# Reading a nanobody interface on a response regulator

The target, a response regulator from Actinomycetota: MTARAETAAKTVLICEDDSNLRTLVRLALGEEGYRFFEAPDGPSGLALAWRTHPDLIVLDLMLPGQSGLDVLRELRRAREFAGTPVIVISAWSHSDEEAIDAGADRFVAKPFDPDELRDAALAVLEDDRVPE

The starting nanobody: EVQLLESGGGLVQPGGSLRLSCAASGFTSSNDLMSWVRQAPGKGPEWVSGIELSNGSTYYADSVKGRFTISRDNSKNTLYLQMNSLRAEDTAVYYCAKYSFDGDGGILSSYRGQGTLVTVSS

Predicted complex (target, then binder):
């Protein structure tokens, strides 16, 4: 794997099937100078995660034809992504406990406040404290 | 025109082995990633494994790591998935997928074949 320069912008993978919503996520996070990768479904999101090793994953649970929770569980089974921050976005409020149990770092309900999403991303990326 | 044709599926008992093939026609780029994706009845698509065409690096979903091996033929344009120690939960339609990427690492295009059915049952 080609190592990334540590001085490069942090990278964000957006796994979301709705292109308008992917654009809204990019705009909400746009002031921070992140580099974005975008995937419209779970399998392409996992493929791109393995290729790019993103610093943050924004994951919609309501992906077409599959559960976003299954994507999240697969990410957490891989040691390579055990420490990668994942922010879950979803319209279904009852899924927040399942998302956290599956290993999400934050849950953001749709429709989301852009400031809420930006603050969540800043918190998980800026706070490098691992419990220990 | 890129075309992907999967073959080698069938009925197999738990613990058995099977090898899937994917014949690719059309051109590949050194930036392409080839993958296997499966879809079990009533479930969404699940990424299984991938191989970088540029350097041969391989990746596996945790559920198949140690049991499945992705590889390619030296004569090129043929991808394989060797599946060992098969379990009932491996039952699915298996698709070969190819992702092409732009210079910034975003997905430029993707292709998927018709799939081949693997059934693992007593």
């Amino acid at each position: 794997m080609t190592a990334r320069a540590e001085t490069a912008a942090k990278t964000v993978l957006i796994c979301e099937d709705d292109s308008n919503l992917r654009t809204l996520v990019r705009l909400a996070l746009g002031e921070e100078g992140y580099r974005f990768f975008e995937a419209p479904d779970g399998p392409s999101g996992l493929a791109l995660a393995w290729r790019t090793h993103p610093d943050l994953i924004v994951l919609d649970l309501m992906l077409p034809g599959q559960s976003g929770l299954d994507v999240l569980r697969e990410l957490r089974r891989a040691r390579e992504f055990a420490g990668t921050p994942v922010i879950v976005i979803s319209a279904w409020s009852h899924s927040d406990e399942e998302a956290i149990d599956a290993g999400a770092d934050r849950f953001v309900a749709k429709p989301f406040d852009p400031d809420e999403l930006r603050d969540a991303a800043l918190a998980v990326l800026e706070d490098d404290r691992v419990p220990e | 025109e890129v075309q992907l044709l999967e073959s080698g599926g069938g009925l197999v008992q738990p613990g058995g082995s099977l090898r899937l093939s994917c014949a690719a026609s059309g051109f590949t780029s050194s930036n392409d990633l080839m993958s296997w994706v499966r879809q079990a009845p009533g479930k969404g698509p699940e990424w299984v494994s991938g191989i970088e065409l540029s350097n041969g690096s391989t990746y596996y979903a945790d559920s198949v790591k140690g049991r499945f091996t992705i590889s390619r033929d030296n004569s090129k344009n043929t991808l394989y998935l060797q599946m060992n120690s098969l379990r009932a939960e491996d039952t699915a339609v298996y698709y070969c997928a190819k992702y092409s990427f732009d210079g910034d690492g975003g997905i430029l295009s993707s292709y998927r074949g018709q799939g081949t059915l693997v059934t693992v049952s007593s």

The site spans a helical face of the target, from P43 to R51, a neighboring strand from R35 to A39, and a flank that includes Q66, E74 and R77. At the start, the binder's framework W47 lies against target L46, A47 and W50. Its CDR3 residues Y99 and F101 cover more of that helix, and its CDR2 residue E52 forms a salt bridge with target R51.

None of these nanobodies has been made or assayed, so every structure and outcome is computed. Numbering runs sequentially along each chain, without an antibody scheme, and all edits are to the binder.

## 1. What does G106→S do in CDR3?

The edit is predicted to be harmless, with no clear benefit. Glycine has no stable partner, whereas serine rests against target E38 and hydrogen-bonds to its backbone. Binder K65 also gains a salt bridge with target E80, and binder I107 meets target S44. These additions bring no evident advantage, so the starting design remains the running best.

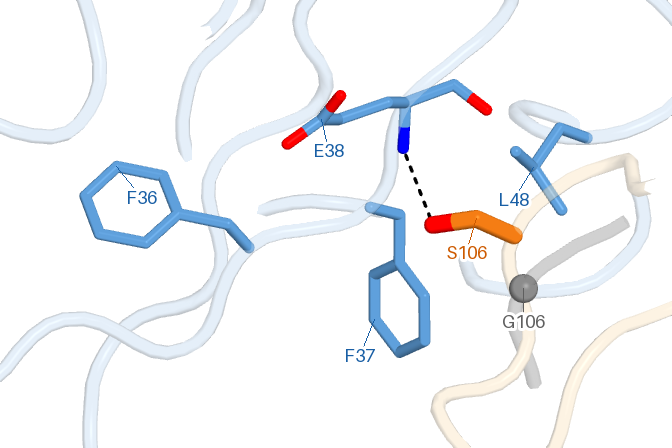
G106→S, with the old residue in gray, the new one in orange and target F36, F37, E38 and L48 in blue. Each close-up shows one of several predicted models, with close polar atoms joined by dashes; the text counts only contacts that most of the models share.

## 2. How does L33→H fare in CDR1?

The calculation strongly disfavors it. Leucine sits against the small, nonpolar target A47, and with histidine the binder has no reliable placement. A rigid, polar ring may be a poor partner for that methyl group.

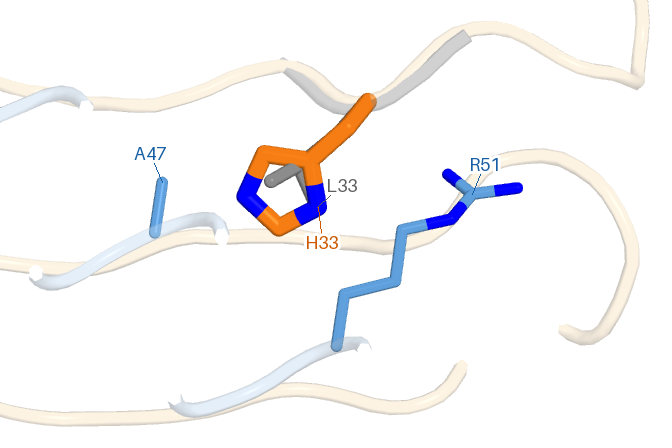
L33→H near target A47 and R51, with the variant overlaid on the earlier design's pose.

## 3. What follows from E52→L in CDR2?

This variant is predicted to be very harmful. Glutamate pairs with the positive charge of target R51, which leucine cannot do. No dependable complex emerges, plausibly because the salt bridge helps position the nanobody.

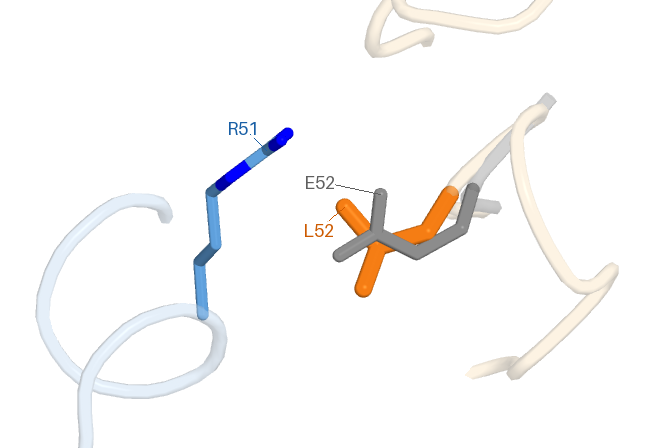
E52→L beside target R51, with the variant placed in the earlier design's pose.

## 4. What about E52→R?

Arginine is also heavily disfavored by the calculation, and the binding geometry becomes uncertain. In the original arrangement, it would replace the attraction to target R51 with a meeting of like charges. Since leucine also fares badly, losing the acid may be explanation enough.

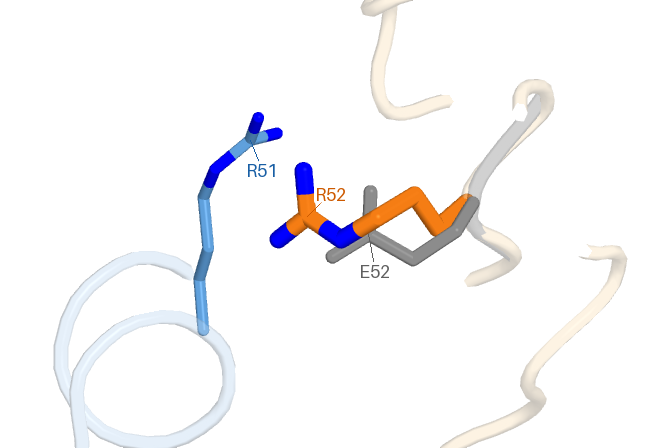
E52→R and target R51, with the variant superimposed on the earlier design's pose.

## 5. What is the effect of N55→D in CDR2?

The edit is predicted to be helpful and enters the running best. Neither asparagine nor aspartate holds a steady contact with the target. Elsewhere, binder N31 gains a hydrogen bond to target R51, binder E46 is no longer close to the like-charged target E74, and binder P45 leaves target P43.

Extra negative charge may suit a loop that faces target R51, but the contacts offer no direct explanation.

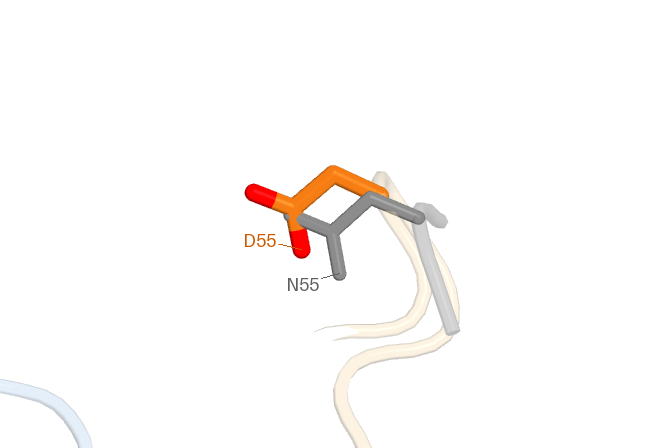
N55→D, with no target residue near enough to be drawn.

## 6. How does CDR3 respond to I107→P?

Proline is disfavored by the calculation. Isoleucine lies against target L48, while proline meets target W50 in a different binding arrangement. Proline restricts the backbone and lacks an amide hydrogen, so it may reshape the loop as well as alter its nonpolar surface.

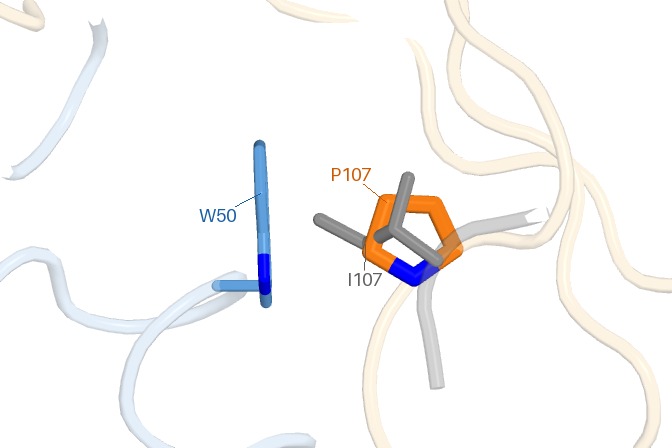
I107→P near target W50, with the old binder overlaid on the new pose.

## 7. What happens with N31→F and G105→I together?

The pair is predicted to be very harmful. In CDR1, phenylalanine keeps the backbone hydrogen bond to target R51 but loses the one from asparagine's side chain. In CDR3, glycine grazes target F37 and L48, while isoleucine only brushes target F36. Binder L33 and F101 gain contacts with target R51 and F37, respectively.

The lost hydrogen bond, added bulk or a stiffer loop could be responsible, and this variant cannot separate the edits.

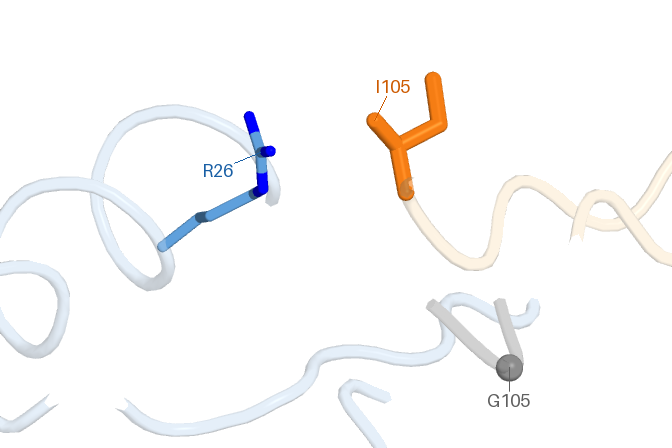
G105→I and target R26, with the old binder superimposed on the new pose.

## 8. Where does Y99→V leave the design?

It is strongly disfavored by the calculation. This CDR3 tyrosine covers target S44 and A47, and the valine variant cannot be placed with confidence. Those small target side chains probably leave room that a large ring fills and a short, branched residue cannot.

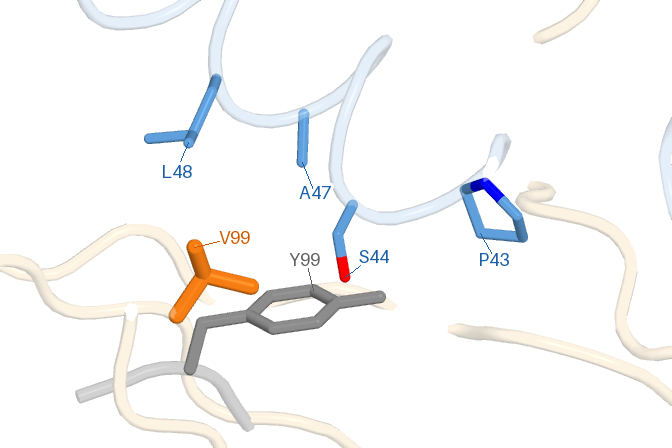
Y99→V among target P43, S44, A47 and L48.

## 9. What does G106→S do with binder D55 in place?

Here the calculation favors it, and it joins N55→D in the running best. Glycine only skims target E38, while serine settles against it and hydrogen-bonds to its backbone. Binder I107 gains a backbone-to-backbone hydrogen bond with the same residue, and the backbone of binder D104 bonds to target R35. The gain comes even though binder E46 again lies near target E74.

Serine appears to help align CDR3 along the target strand. Those neighboring backbone bonds are not gained in variant 1, which may explain the different outcomes.

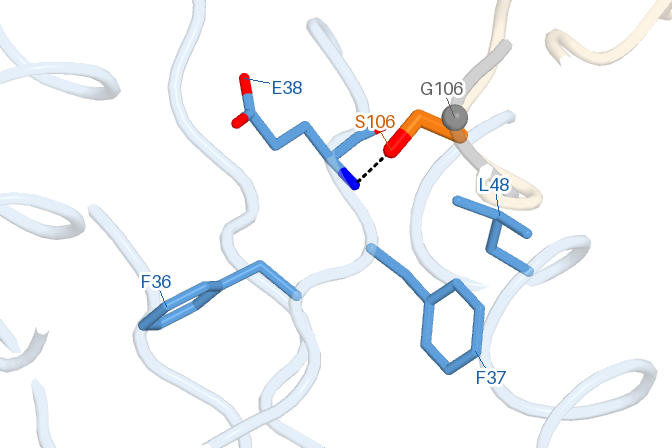
G106→S alongside target F36, F37, E38 and L48.

## 10. How does S106→R compare?

Arginine is predicted to be very harmful. It forms a salt bridge with target E38, but gives up serine's hydrogen bond to that residue's backbone and approaches the positive target R26. The bond from binder D104 to target R35 also disappears. A close fit along the strand seems to matter more than a charge pair made beside a like charge.

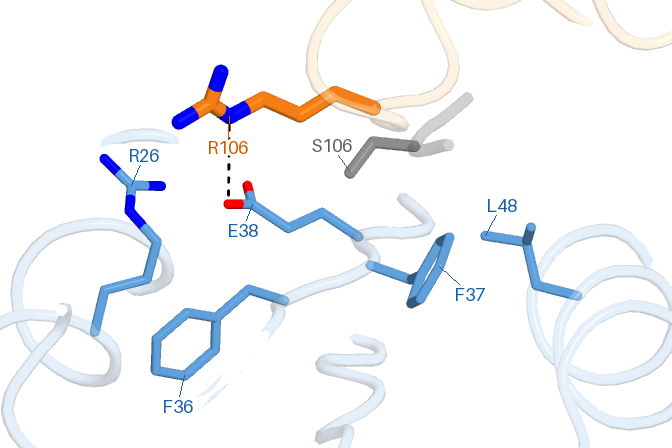
S106→R with target R26, F36, F37, E38 and L48.

## 11. What comes of pairing N31→T with D104→Y?

Together they are predicted to be helpful, and both pass into the running best. Threonine preserves the backbone hydrogen bond to target R51. Tyrosine gives up aspartate's backbone bond to target R35 and makes only glancing contact with target R35, F36 and F37. The contacts do not explain the gain, and neither edit can be credited alone.

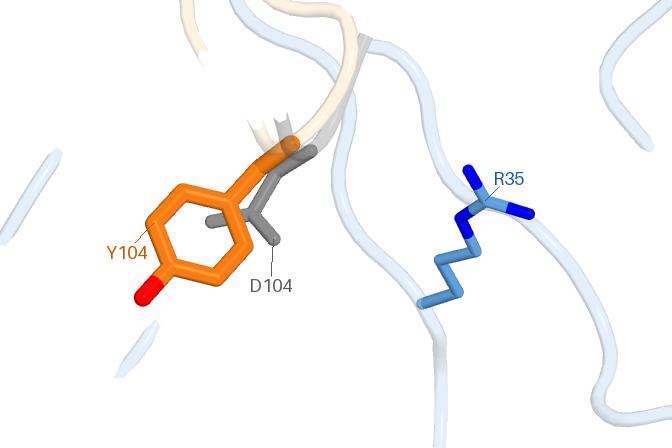
D104→Y beside target R35.

## 12. What does T31→Y change?

The calculation disfavors this variant. Both residues hydrogen-bond through their backbone to target R51, so the contacts reveal no cause. Phenylalanine at this position is also part of a disfavored variant, which tentatively suggests that aromatic bulk suits this part of CDR1 poorly.

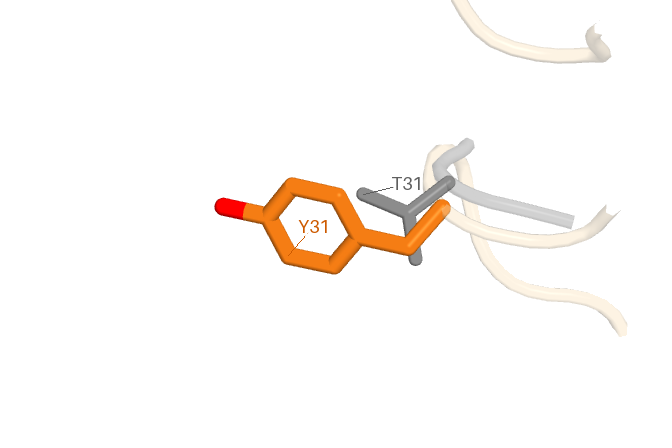
T31→Y, with no target residue close enough to appear.

## 13. How does E52→Q turn out?

Glutamine is predicted to be very harmful, leaving no trustworthy model of the complex. It resembles glutamate in size and can form hydrogen bonds, but lacks the charge for a salt bridge with target R51. Taken with leucine and arginine, it points to negative charge as the important property at binder position 52.

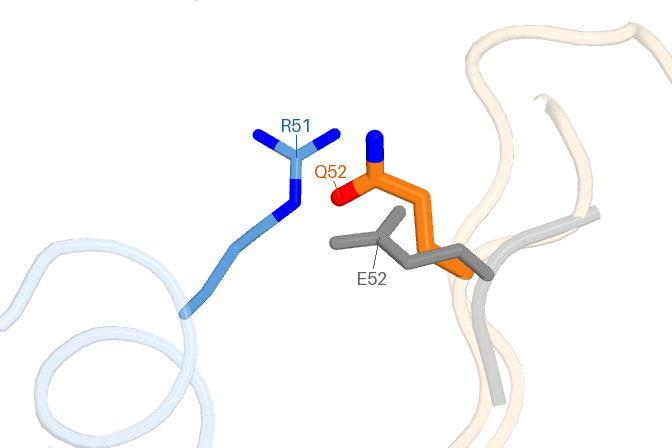
E52→Q near target R51, with the variant set onto the earlier design's pose.

## 14. What is the result of I107→A?

Alanine is sharply disfavored by the calculation. In the running best, isoleucine nestles against target A39, P40 and S44 while its backbone bonds to that of target E38. Alanine keeps no lasting contact, and binder P45 loses its backbone hydrogen bond to target Q66. The larger side chain probably anchors CDR3, with effects that extend to the framework.

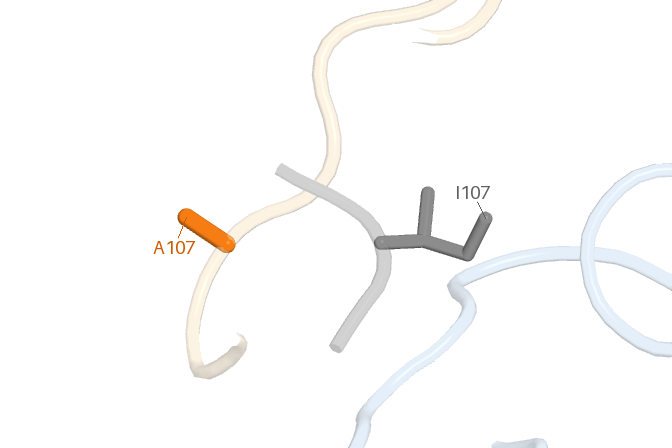
I107→A, with the old binder overlaid on the new pose and no target residue near enough to show.

## 15. What does Y59→G do in CDR2?

This edit is predicted to be harmless, and the running best stays as it is. Tyrosine leans on target W50 and R51, whereas glycine scarcely reaches W50.

Other contacts shift: binder L33 meets target R51, and binder I107 trades target A39 for L48. Binder D62 and F101 lose touch with target A78 and L48, respectively. The ring appears dispensable, perhaps because the interface adjusts around its absence.

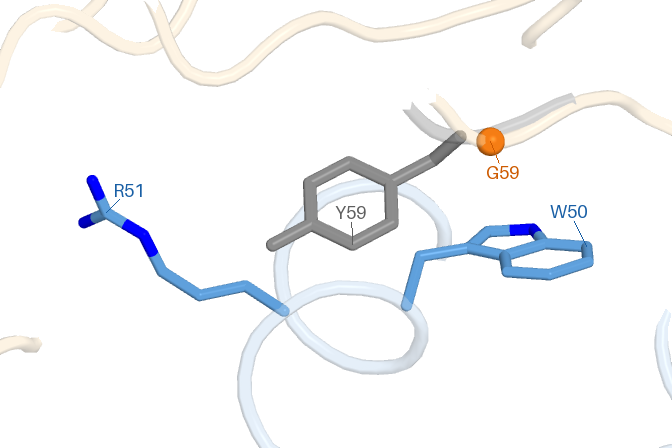
Y59→G next to target W50 and R51.

## 16. And what about Y59→E?

Glutamate is predicted to be harmful. It keeps tyrosine's contact with target W50, loses that with R51, and hydrogen-bonds to target H53, but sits near the acidic target E80. Binder A61 gains contact with target W50, while binder T31 loses its bond to target R51 and binder V37 and P45 part from target P43. Because glycine is tolerated, the added charge is a likelier cause than the missing ring.

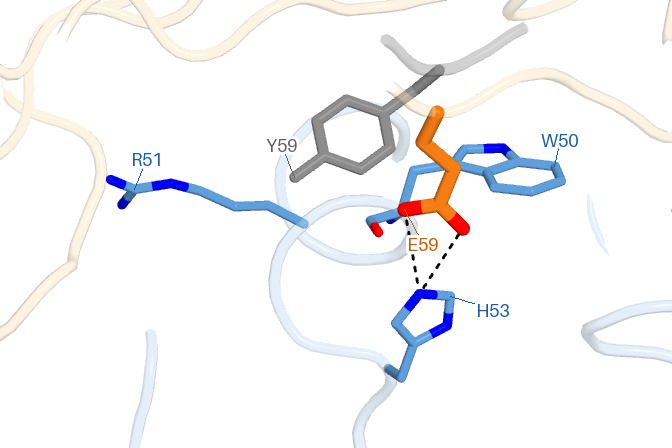
Y59→E with target W50, R51 and H53.

## 17. How does I107→H play out?

The calculation strongly disfavors histidine. Of isoleucine's contacts with target E38, A39, P40 and S44, only the one with P40 survives. Binder S106 also loses its hold on target E38, although binder L33 gains contact with target R51. Considered with alanine and proline, this suggests that the position needs isoleucine's shape and nonpolar character as well as its size.

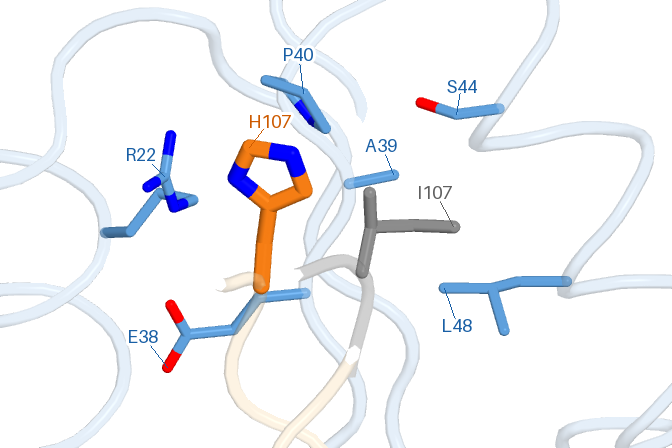
I107→H amid target R22, E38, A39, P40, S44 and L48.

## The best design and what the target wants

Variant 11 is the best overall. It carries N31→T, N55→D, D104→Y and G106→S, and the calculation strongly favors it over the start, with a confidently modelled interface.

Its sequence: EVQLLESGGGLVQPGGSLRLSCAASGFTSSTDLMSWVRQAPGKGPEWVSGIELSDGSTYYADSVKGRFTISRDNSKNTLYLQMNSLRAEDTAVYYCAKYSFDGYGSILSSYRGQGTLVTVSS

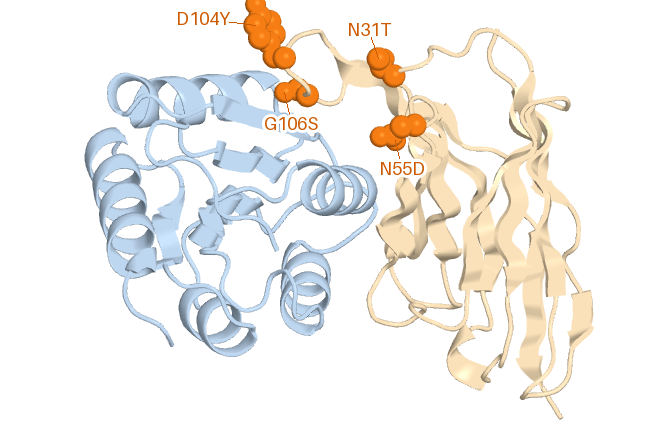
The whole final complex, with the target in pale blue, the binder in pale orange and the side chains that differ from the start as orange spheres.

Against the target helix, the predictions favor an acid at binder position 52 to pair with target R51, and a large ring at 99 to cover target S44 and A47. Leucine is preferred to histidine at binder position 33. Binder V37, P45, W47 and F101 also line this helix, though no variant probes them.

Along the target strand, the predictions favor a small hydrogen-bonding residue at binder position 106 and a branched, nonpolar one at 107, both engaging the backbone of target E38. Serine's benefit appears with binder D55 present. D55 and the binder pair T31 and Y104 are favored for reasons the contacts leave open, while binder position 59 can do without its ring.

The predictions argue against removing the binder's negative charge at 52, shortening 99 to valine, or replacing I107 with proline, alanine or histidine. They also discourage aromatic bulk at binder position 31, and charges that land near their own kind, such as binder R106 by target R26 or binder E59 by target E80.